# A nanobody against a copper-binding helical bundle

Helices studded with charged and polar side chains pose a chemical problem for a binder. Those groups are already well solvated, so covering them pays only if new partners replace the water they lose. Here the target is a four-helix bundle copper-binding protein from Clostridium, and the binder is a 121-residue nanobody. Every structure and every effect of a mutation is inferred by computation, not measured.

Target sequence: MAIISTAADPYQACIYACGRCAQACYECLDACLNEQDVNPRKNCVRILIECAKMCEMSVGLMAMNAQFAKDHCKLCATICDKCAQECKMVQDEHCQKCAQECTTCAEECNKMSGM

Starting nanobody: QVQLVESGGGLVQAGGSLRLSCAASGYDGDLYFVGWFRQAPGKEREGVAAMQKSSPSPLYADSVKGRFTISRDKGKNTVYLQMDSLKPEDTATYYCAAEASPSSRDNKKQWGQGTQVTVSS

Computed backbone of the complex, before any changes:
Amino acid sequence: MAIISTAADPYQACIYACGRCAQACYECLDACLNEQDVNPRKNCVRILIECAKMCEMSVGLMAMNAQFAKDHCKLCATICDKCAQECKMVQDEHCQKCAQECTTCAEECNKMSGM
Amino acid sequence: QVQLVESGGGLVQAGGSLRLSCAASGYDGDLYFVGWFRQAPGKEREGVAAMQKSSPSPLYADSVKGRFTISRDKGKNTVYLQMDSLKPEDTATYYCAAEASPSSRDNKKQWGQGTQVTVSS
Repeated sequence: MAIISTAADPYQACIYACGRCAQACYECLDACLNEQDVNPRKNCVRILIECAKMCEMSVGLMAMNAQFAKDHCKLCATICDKCAQECKMVQDEHCQKCAQECTTCAEECNKMSGM
Repeated sequence: QVQLVESGGGLVQAGGSLRLSCAASGYDGDLYFVGWFRQAPGKEREGVAAMQKSSPSPLYADSVKGRFTISRDKGKNTVYLQMDSLKPEDTATYYCAAEASPSSRDNKKQWGQGTQVTVSS
């Protein structure tokens, strides 16, 4: 269900997943920067920033039924998949948890893009 | 339960090549994530190369880009790591890892026993 409208929103599952993913990516970013050695985590840090920004934009575009929301979500899915891969390369628990959220988000974005 | 068996490790001179194999079994459907990791004594286990079903391109650690290649054999459920231009710094135990389900609550990375690669000067 949408937050303001009483009508069912076909994008709501994807909006929810993108919101969680954006938050998880920022949490994971901070956790990576607080690790004793950041160097093995730097590629993860870079993609976390990209993924978080893409997911935030996806939320907005879907919420306003923007013309290009589906096209944006196709790219967002690709970036979320890349982010999940990078997080899986780092064995920190926060990276594994973030990878789960990114994987879920990529799945929802792929579903949305094919609607 | 996913079961992973690595092979192909050994002793090699710097500049040489090795090919690691990982035979995977004990799963339904496709493996979602497959990867090679390595751990030298006193160091963190680090990701070396990975493939994910949903992604068109493999991922490599910066330290091995251009030298290592991950691949899969269709129909044999085997994952390979071709390691060229080996350096002494590549000396480590190499582990195969896989995840069968992308979003399951009990989806954990499953690990092989490891295979030793030693690169001499």

Residues are numbered sequentially along each chain, not by an antibody scheme. At the start, the binder's CDR2 loop lies against target Asp81, Gln85, Glu86 and Met89. Binder Phe33 (CDR1) and Glu99 (CDR3) meet target Lys88, while framework Phe37 and Gly47 meet target Met89.

Mutations always refer to the binder. Each variant is built on and compared with the best design so far, called the incumbent.

## F33D+P102N

With F33D+P102N, the binder is expected to bind far less tightly. Binder Phe33 originally rests on target Lys88, and CDR3 Pro102 grazes target Thr103 and Glu107. The variant has no reliable placement, so its contacts are unknown. Aspartate could in principle pair with lysine, but it gives up the ring that covers lysine's hydrocarbon stem.

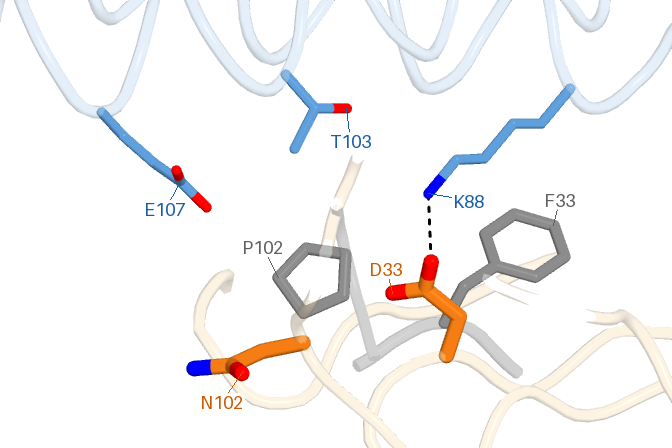
F33D+P102N near target Lys88, Thr103 and Glu107, with old side chains gray, new ones orange and target residues blue. These views use one predicted model apiece and draw its polar contacts as dashes; the text counts only contacts that most of the models share.

## S55V+L59G

Given S55V+L59G, the binder is predicted to bind the target better. In CDR2, Val55 trades serine's hydrogen bond to target Gln85 for packing on Asp81, Lys82 and Gln85. Gly59 gives up leucine's packing on target Gln85, Glu86 and Met89. Meanwhile, binder Gln52 and Ser57 gain backbone hydrogen bonds to Gln85, and Ala50 reaches Met89. Removing bulk may let the loop settle closer. This variant becomes the incumbent.

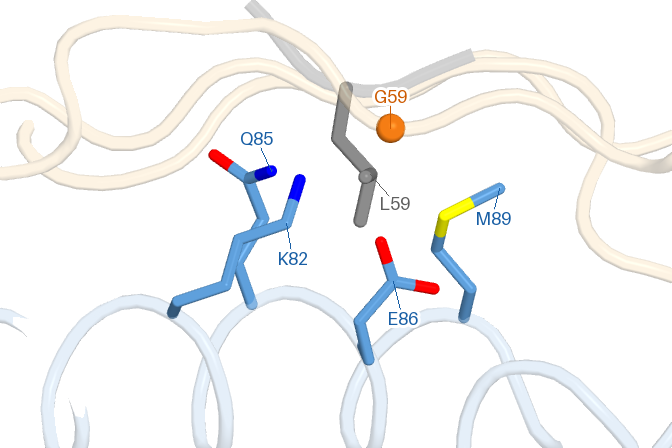
L59G beside target Lys82, Gln85, Glu86 and Met89.

## Q52L+V55S

According to the structural model, Q52L+V55S leaves binding essentially unaffected. In CDR2, Leu52 replaces glutamine's hydrogen bond to target Lys88 with packing and keeps the backbone bond to Gln85. Ser55 swaps valine's packing for a hydrogen bond to that same glutamine. Unless the effects cancel, both positions accept polar or nonpolar groups. The incumbent stays.

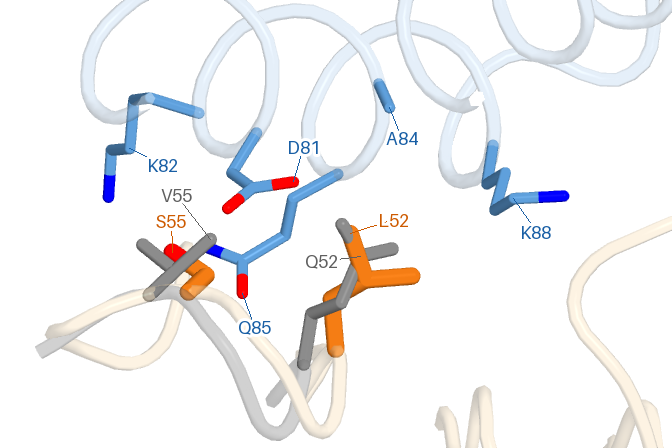
Q52L+V55S among target Asp81, Lys82, Ala84, Gln85 and Lys88.

## Q52E+S57V+S103D

In the modelled complex, Q52E+S57V+S103D binds about as favorably as the incumbent, which remains. Binder Glu52 forms a salt bridge with target Lys88 but sits near the like-charged Asp81, so attraction and repulsion may offset. Val57 keeps the backbone bond to target Gln85 and adds one to Lys82. Binder position 103, in CDR3, has no persistent contact before or after.

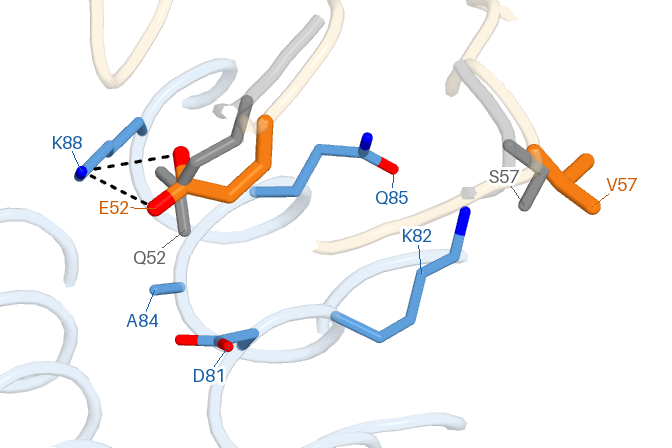
Q52E+S57V among target Asp81, Lys82, Ala84, Gln85 and Lys88.

## A50M+S57E+N107H

When A50M+S57E+N107H enters the incumbent, predicted binding declines sharply. Binder Met50 extends alanine's contact with target Met89 to Gln85 and Lys88, but binder positions 52 and 57 lose their backbone bonds to Gln85. The larger side chains may prop CDR2 away from the helix. CDR3 His107, like the asparagine before it, only brushes target Gln100.

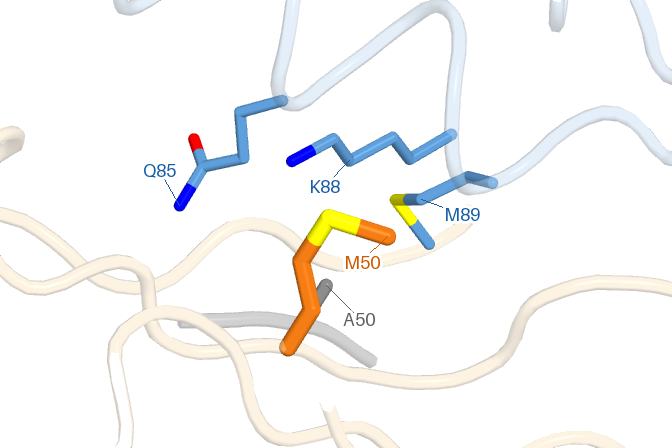
A50M against target Gln85, Lys88 and Met89.

## K53N+S57A

For K53N+S57A, the predicted effect on binding is favorable. In CDR2, Lys53 has no lasting target contact, whereas Asn53 packs on target Asp81 and hydrogen-bonds to it. A short amide may be easier to hold in place than a flexible lysine, despite lysine's complementary charge. Binder Ala57 adds a backbone bond to target Lys82, and Gln52 gains a hydrogen bond to target Thr103. Both mutations carry forward.

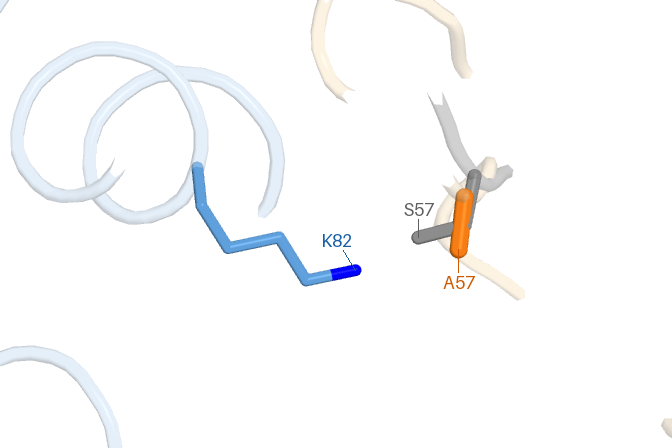
S57A next to target Lys82.

## G59F+E99H

With G59F+E99H, the binder is expected to bind much less tightly. Binder Phe59 packs on target Gln85, Glu86 and Met89, which glycine scarcely touches. His99 still lies against target Lys88 but loses glutamate's salt bridge. Binder Tyr32 and Gln52 also lose hydrogen bonds to target Asp81. Added bulk, lost charge or both could be responsible.

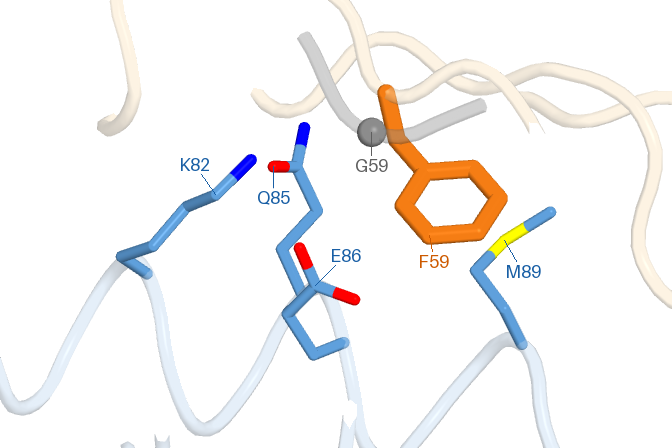
G59F beside target Lys82, Gln85, Glu86 and Met89.

## F33Q+S103N

Given F33Q+S103N, the binder is predicted to bind far worse, and no dependable complex emerges. Binder Ser103 only skims target Glu107 in the incumbent, while Phe33 packs on target Lys88. A second polar replacement of this ring now accompanies a large predicted loss, suggesting that the ring matters, although neither variant isolates it.

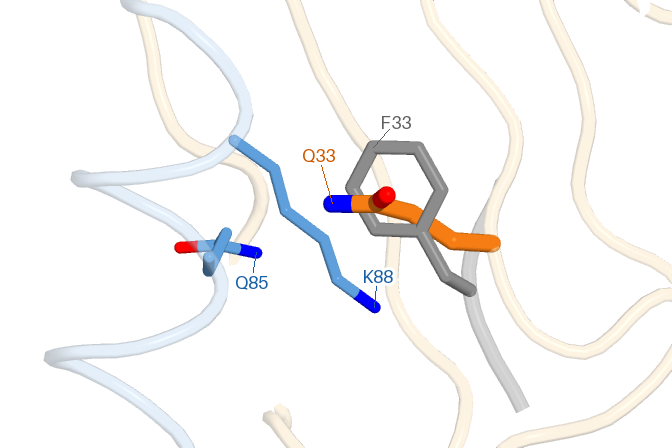
F33Q near target Gln85 and Lys88.

## N53K+G59L

The model predicts that N53K+G59L greatly decreases binding. Both mutations restore starting residues. Binder Lys53 loses asparagine's hold on target Asp81, and Leu59 again packs on target Gln85, Glu86 and Met89. Binder Ala50 leaves Met89 and Gln52 loses its backbone bond to Gln85. Those contacts first appeared alongside Gly59, consistent with leucine acting as a wedge.

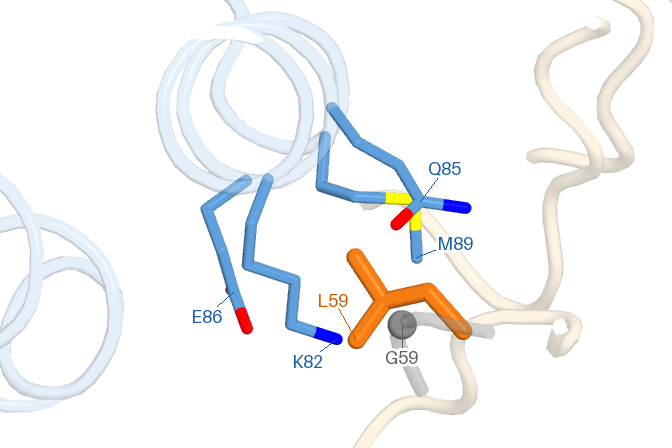
G59L against target Lys82, Gln85, Glu86 and Met89.

## M51L+N53S

In the computed complex, M51L+N53S binds less favorably than the incumbent. CDR2 position 51 only grazes target Gln85 with either side chain. Binder Ser53 loses asparagine's hydrogen bond and packing with target Asp81, perhaps because it is too short. Binder Ser54 picks up a bond to Asp81, but Gln52 loses bonds to target Gln85 and Thr103.

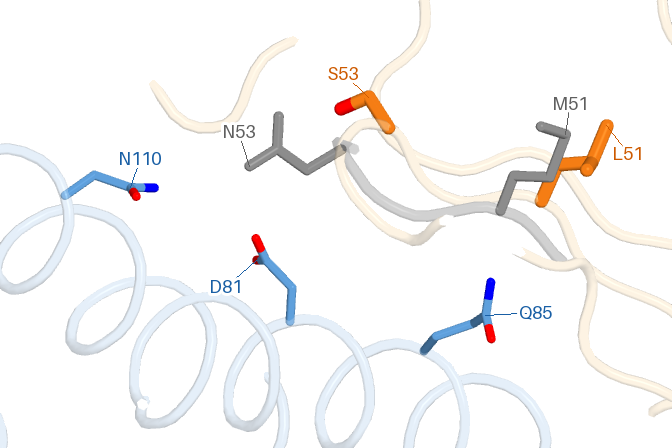
N53S+M51L with target Asp81, Gln85 and Asn110.

## V55P+E99G+P102T

When V55P+E99G+P102T is introduced, predicted binding falls steeply and the binder's position becomes uncertain. In the incumbent, Val55 packs on target Asp81 and Lys82, Glu99 pairs with target Lys88, and Pro102 rests on target Glu107. Glycine cannot keep the salt bridge, and moving prolines may reshape both loops, so the cause is unresolved.

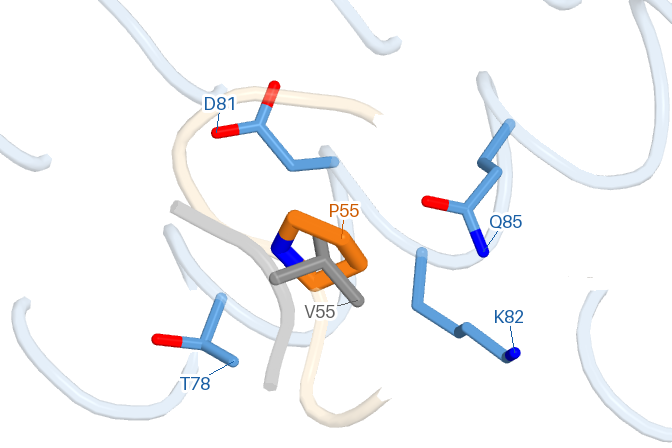
V55P, laid onto the earlier design's pose, near target Thr78, Asp81, Lys82 and Gln85.

## N53W+K109P

For N53W+K109P, the prediction is strongly unfavorable. Binder Trp53 loses the contact with target Asp81 and finds no stable replacement. In CDR3, Lys109 hydrogen-bonds to target Gln96 and the backbone of Lys88, whereas proline has no donor and keeps neither bond. Both loops thus give up polar attachments.

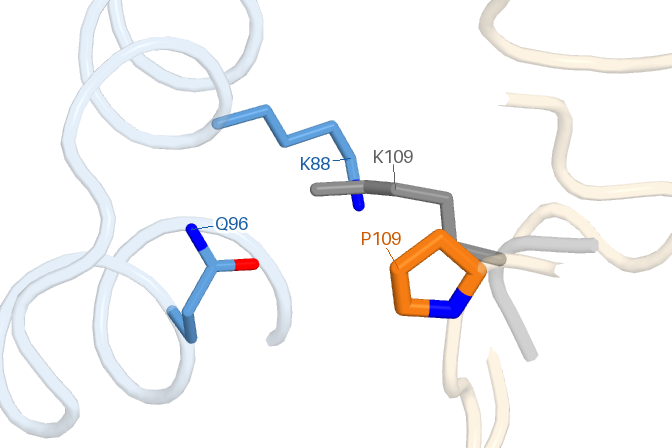
K109P near target Lys88 and Gln96.

## G59M+S103K

With G59M+S103K, the binder is expected to bind far more weakly. Binder Met59 adds packing on target Lys82, Gln85 and Glu86, while Lys103 packs on target Glu107 without forming a salt bridge. Binder Ala50 again leaves target Met89, and Gln52 loses its backbone bond to Gln85. Even a flexible side chain at position 59 appears to disturb its neighbours.

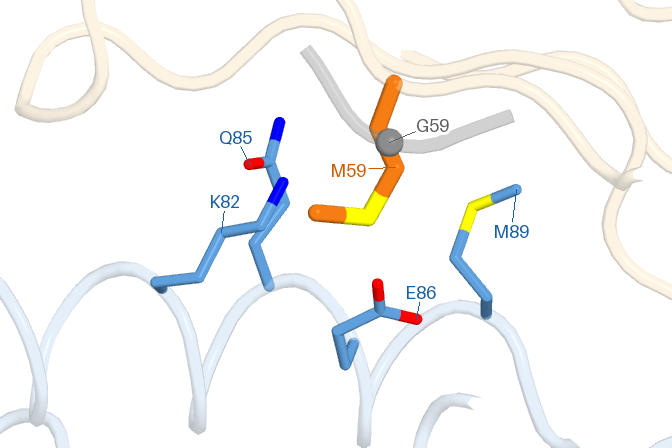
G59M beside target Lys82, Gln85, Glu86 and Met89.

## V55Y+A57S+K109M

Given V55Y+A57S+K109M, the binder is predicted to bind worse. Binder Tyr55 packs on target Thr78 and Lys82, leaving valine's contact with Asp81. Ser57 keeps the backbone bond to target Gln85 but not the one to Lys82. Met109 lies against target Lys88 but cannot supply lysine's hydrogen bonds. The lost polar contacts plausibly contribute.

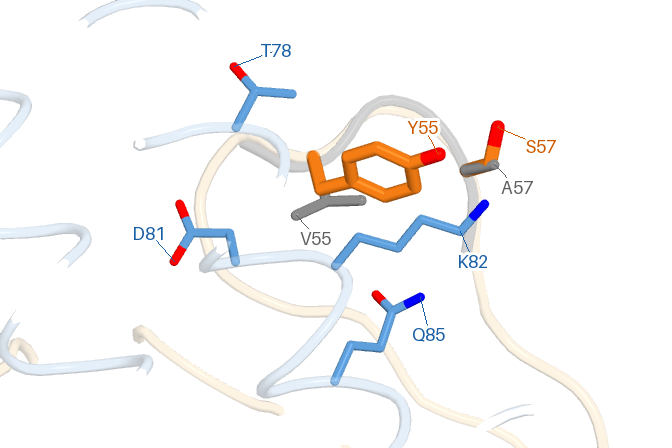
V55Y+A57S among target Thr78, Asp81, Lys82 and Gln85.

## V55T+P58V+G59F

According to the model, V55T+P58V+G59F greatly decreases binding. Binder Thr55 loses valine's packing on target Asp81 and Lys82. It only brushes target Gln85, as does Val58, which replaces a lightly contacting proline. Phe59 packs on target Gln85, Glu86 and Met89, while binder Tyr32 and Gln52 again lose their bonds to Asp81. Glu99 is intact this time, which strengthens the case against the ring at position 59.

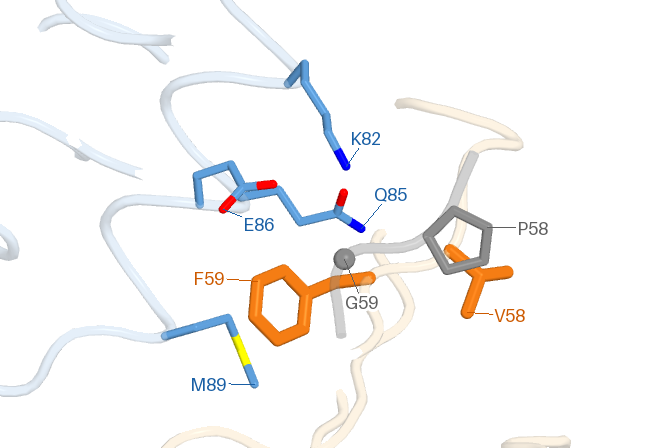
G59F+P58V beside target Lys82, Gln85, Glu86 and Met89.

## G59L+K109M

In the modelled complex, G59L+K109M binds far less favorably than the incumbent. Binder Met109 again trades hydrogen bonds for packing on target Lys88. Leu59 covers target Gln85, Glu86 and Met89, apparently at the expense of binder Ala50's packing and Gln52's backbone bond. The predicted loss exceeds that of the earlier Met109 variant, hinting that leucine adds its own cost.

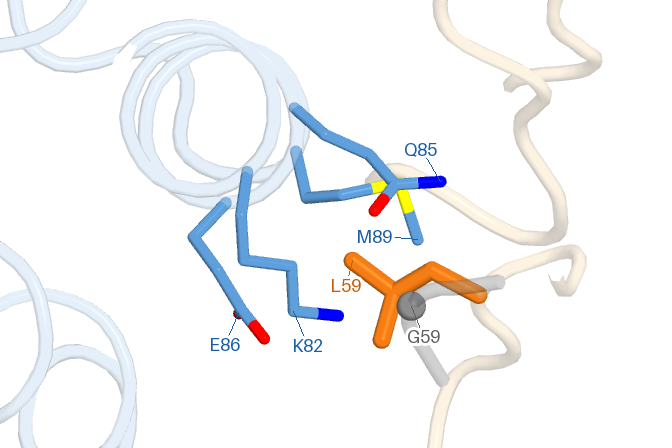
G59L against target Lys82, Gln85, Glu86 and Met89.

## A50H+E99W

When A50H+E99W is introduced, predicted binding declines drastically, leaving no trustworthy pose. Large rings replace binder Ala50, which packs on target Met89, and Glu99, which pairs with target Lys88. Crowding and the missing salt bridge are both plausible causes, but there are no new contacts to check them against.

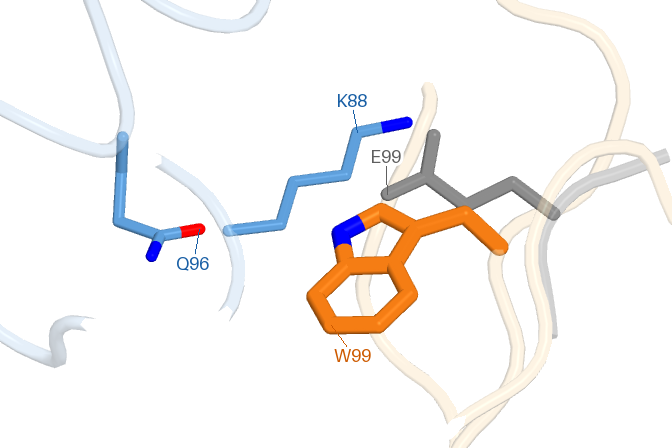
E99W near target Lys88 and Gln96.

## P56G+G59E

For P56G+G59E, the computed effect is strongly unfavorable. In CDR2, Gly56 loses proline's light touch on target Thr78 and may loosen the loop. Binder Glu59 gains packing and a salt bridge with target Lys82, but lies near the like-charged Glu86. Binder Gln52 again loses its backbone bond to target Gln85. The new salt bridge evidently does not compensate.

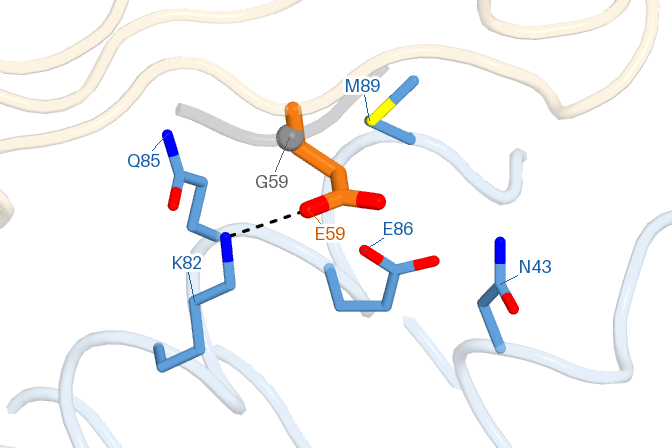
G59E with target Asn43, Lys82, Gln85, Glu86 and Met89.

## A57S+A100G+K109R

With A57S+A100G+K109R, the binder is expected to bind more tightly. Binder Ser57 keeps alanine's backbone bonds to target Lys82 and Gln85 and adds a hydrogen bond to Lys82. Arg109 retains lysine's bonds to target Gln96 and the Lys88 backbone, and also packs on Lys88. Its broad guanidinium group may suit both jobs. CDR3 position 100 has no sustained contact either way. Ser57 also appeared in a variant predicted to be weaker, so its value may depend on context. All three mutations carry forward.

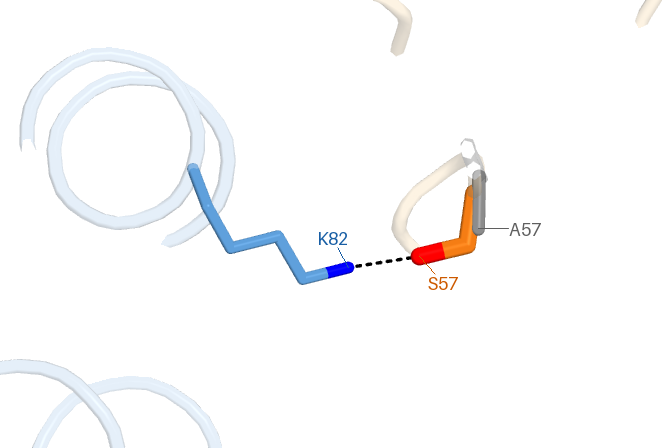
A57S next to target Lys82.

## The resulting design

The best design overall carries K53N+S55V+L59G+A100G+K109R, with position 57 back at serine. It is predicted to bind far better than the starting nanobody, and its interface is modelled with confidence.

Final sequence: QVQLVESGGGLVQAGGSLRLSCAASGYDGDLYFVGWFRQAPGKEREGVAAMQNSVPSPGYADSVKGRFTISRDKGKNTVYLQMDSLKPEDTATYYCAAEGSPSSRDNKRQWGQGTQVTVSS

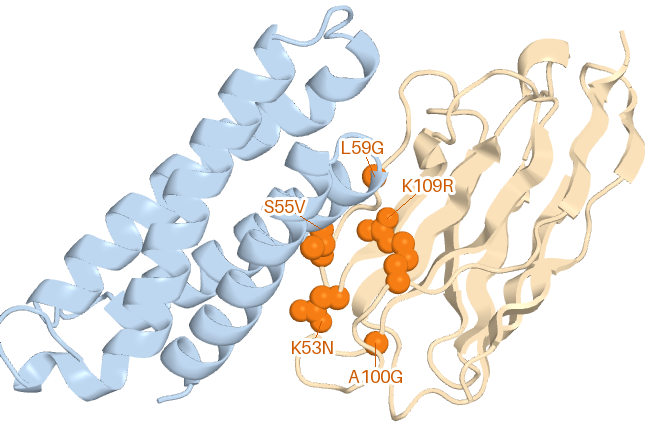
The whole final complex, with the target pale blue, the binder pale orange and side chains that differ from the start as orange spheres.

## What this target wants from a binder

The predictions favor a CDR2 that lies close along the helix from target Asp81 to Met89. That means glycine at binder position 59, alanine at 50, and backbone hydrogen bonds from 52 and 57 to target Gln85. Asparagine at binder position 53 suits target Asp81. Positions 52, 55 and 57 appear more tolerant, with glutamine, valine and serine in the best design.

Around target Lys88, the predictions favor the binder's aromatic Phe33, acidic Glu99 and a long hydrogen-bond donor such as Arg109, which also reaches target Gln96. Binder Phe37 and Gly47 hold target Met89, and Asp62 meets target Lys42 and Asn43, though these framework positions are untested.

Because mutations always came in groups, advice on any single position is an inference. The clearest things to avoid are bulk at binder positions 59 and 50, and removal of the ring at 33, the charge at 99 or the donors at 53 and 109. On this surface, extra packing is not predicted to pay when it displaces the hydrogen bonds around it.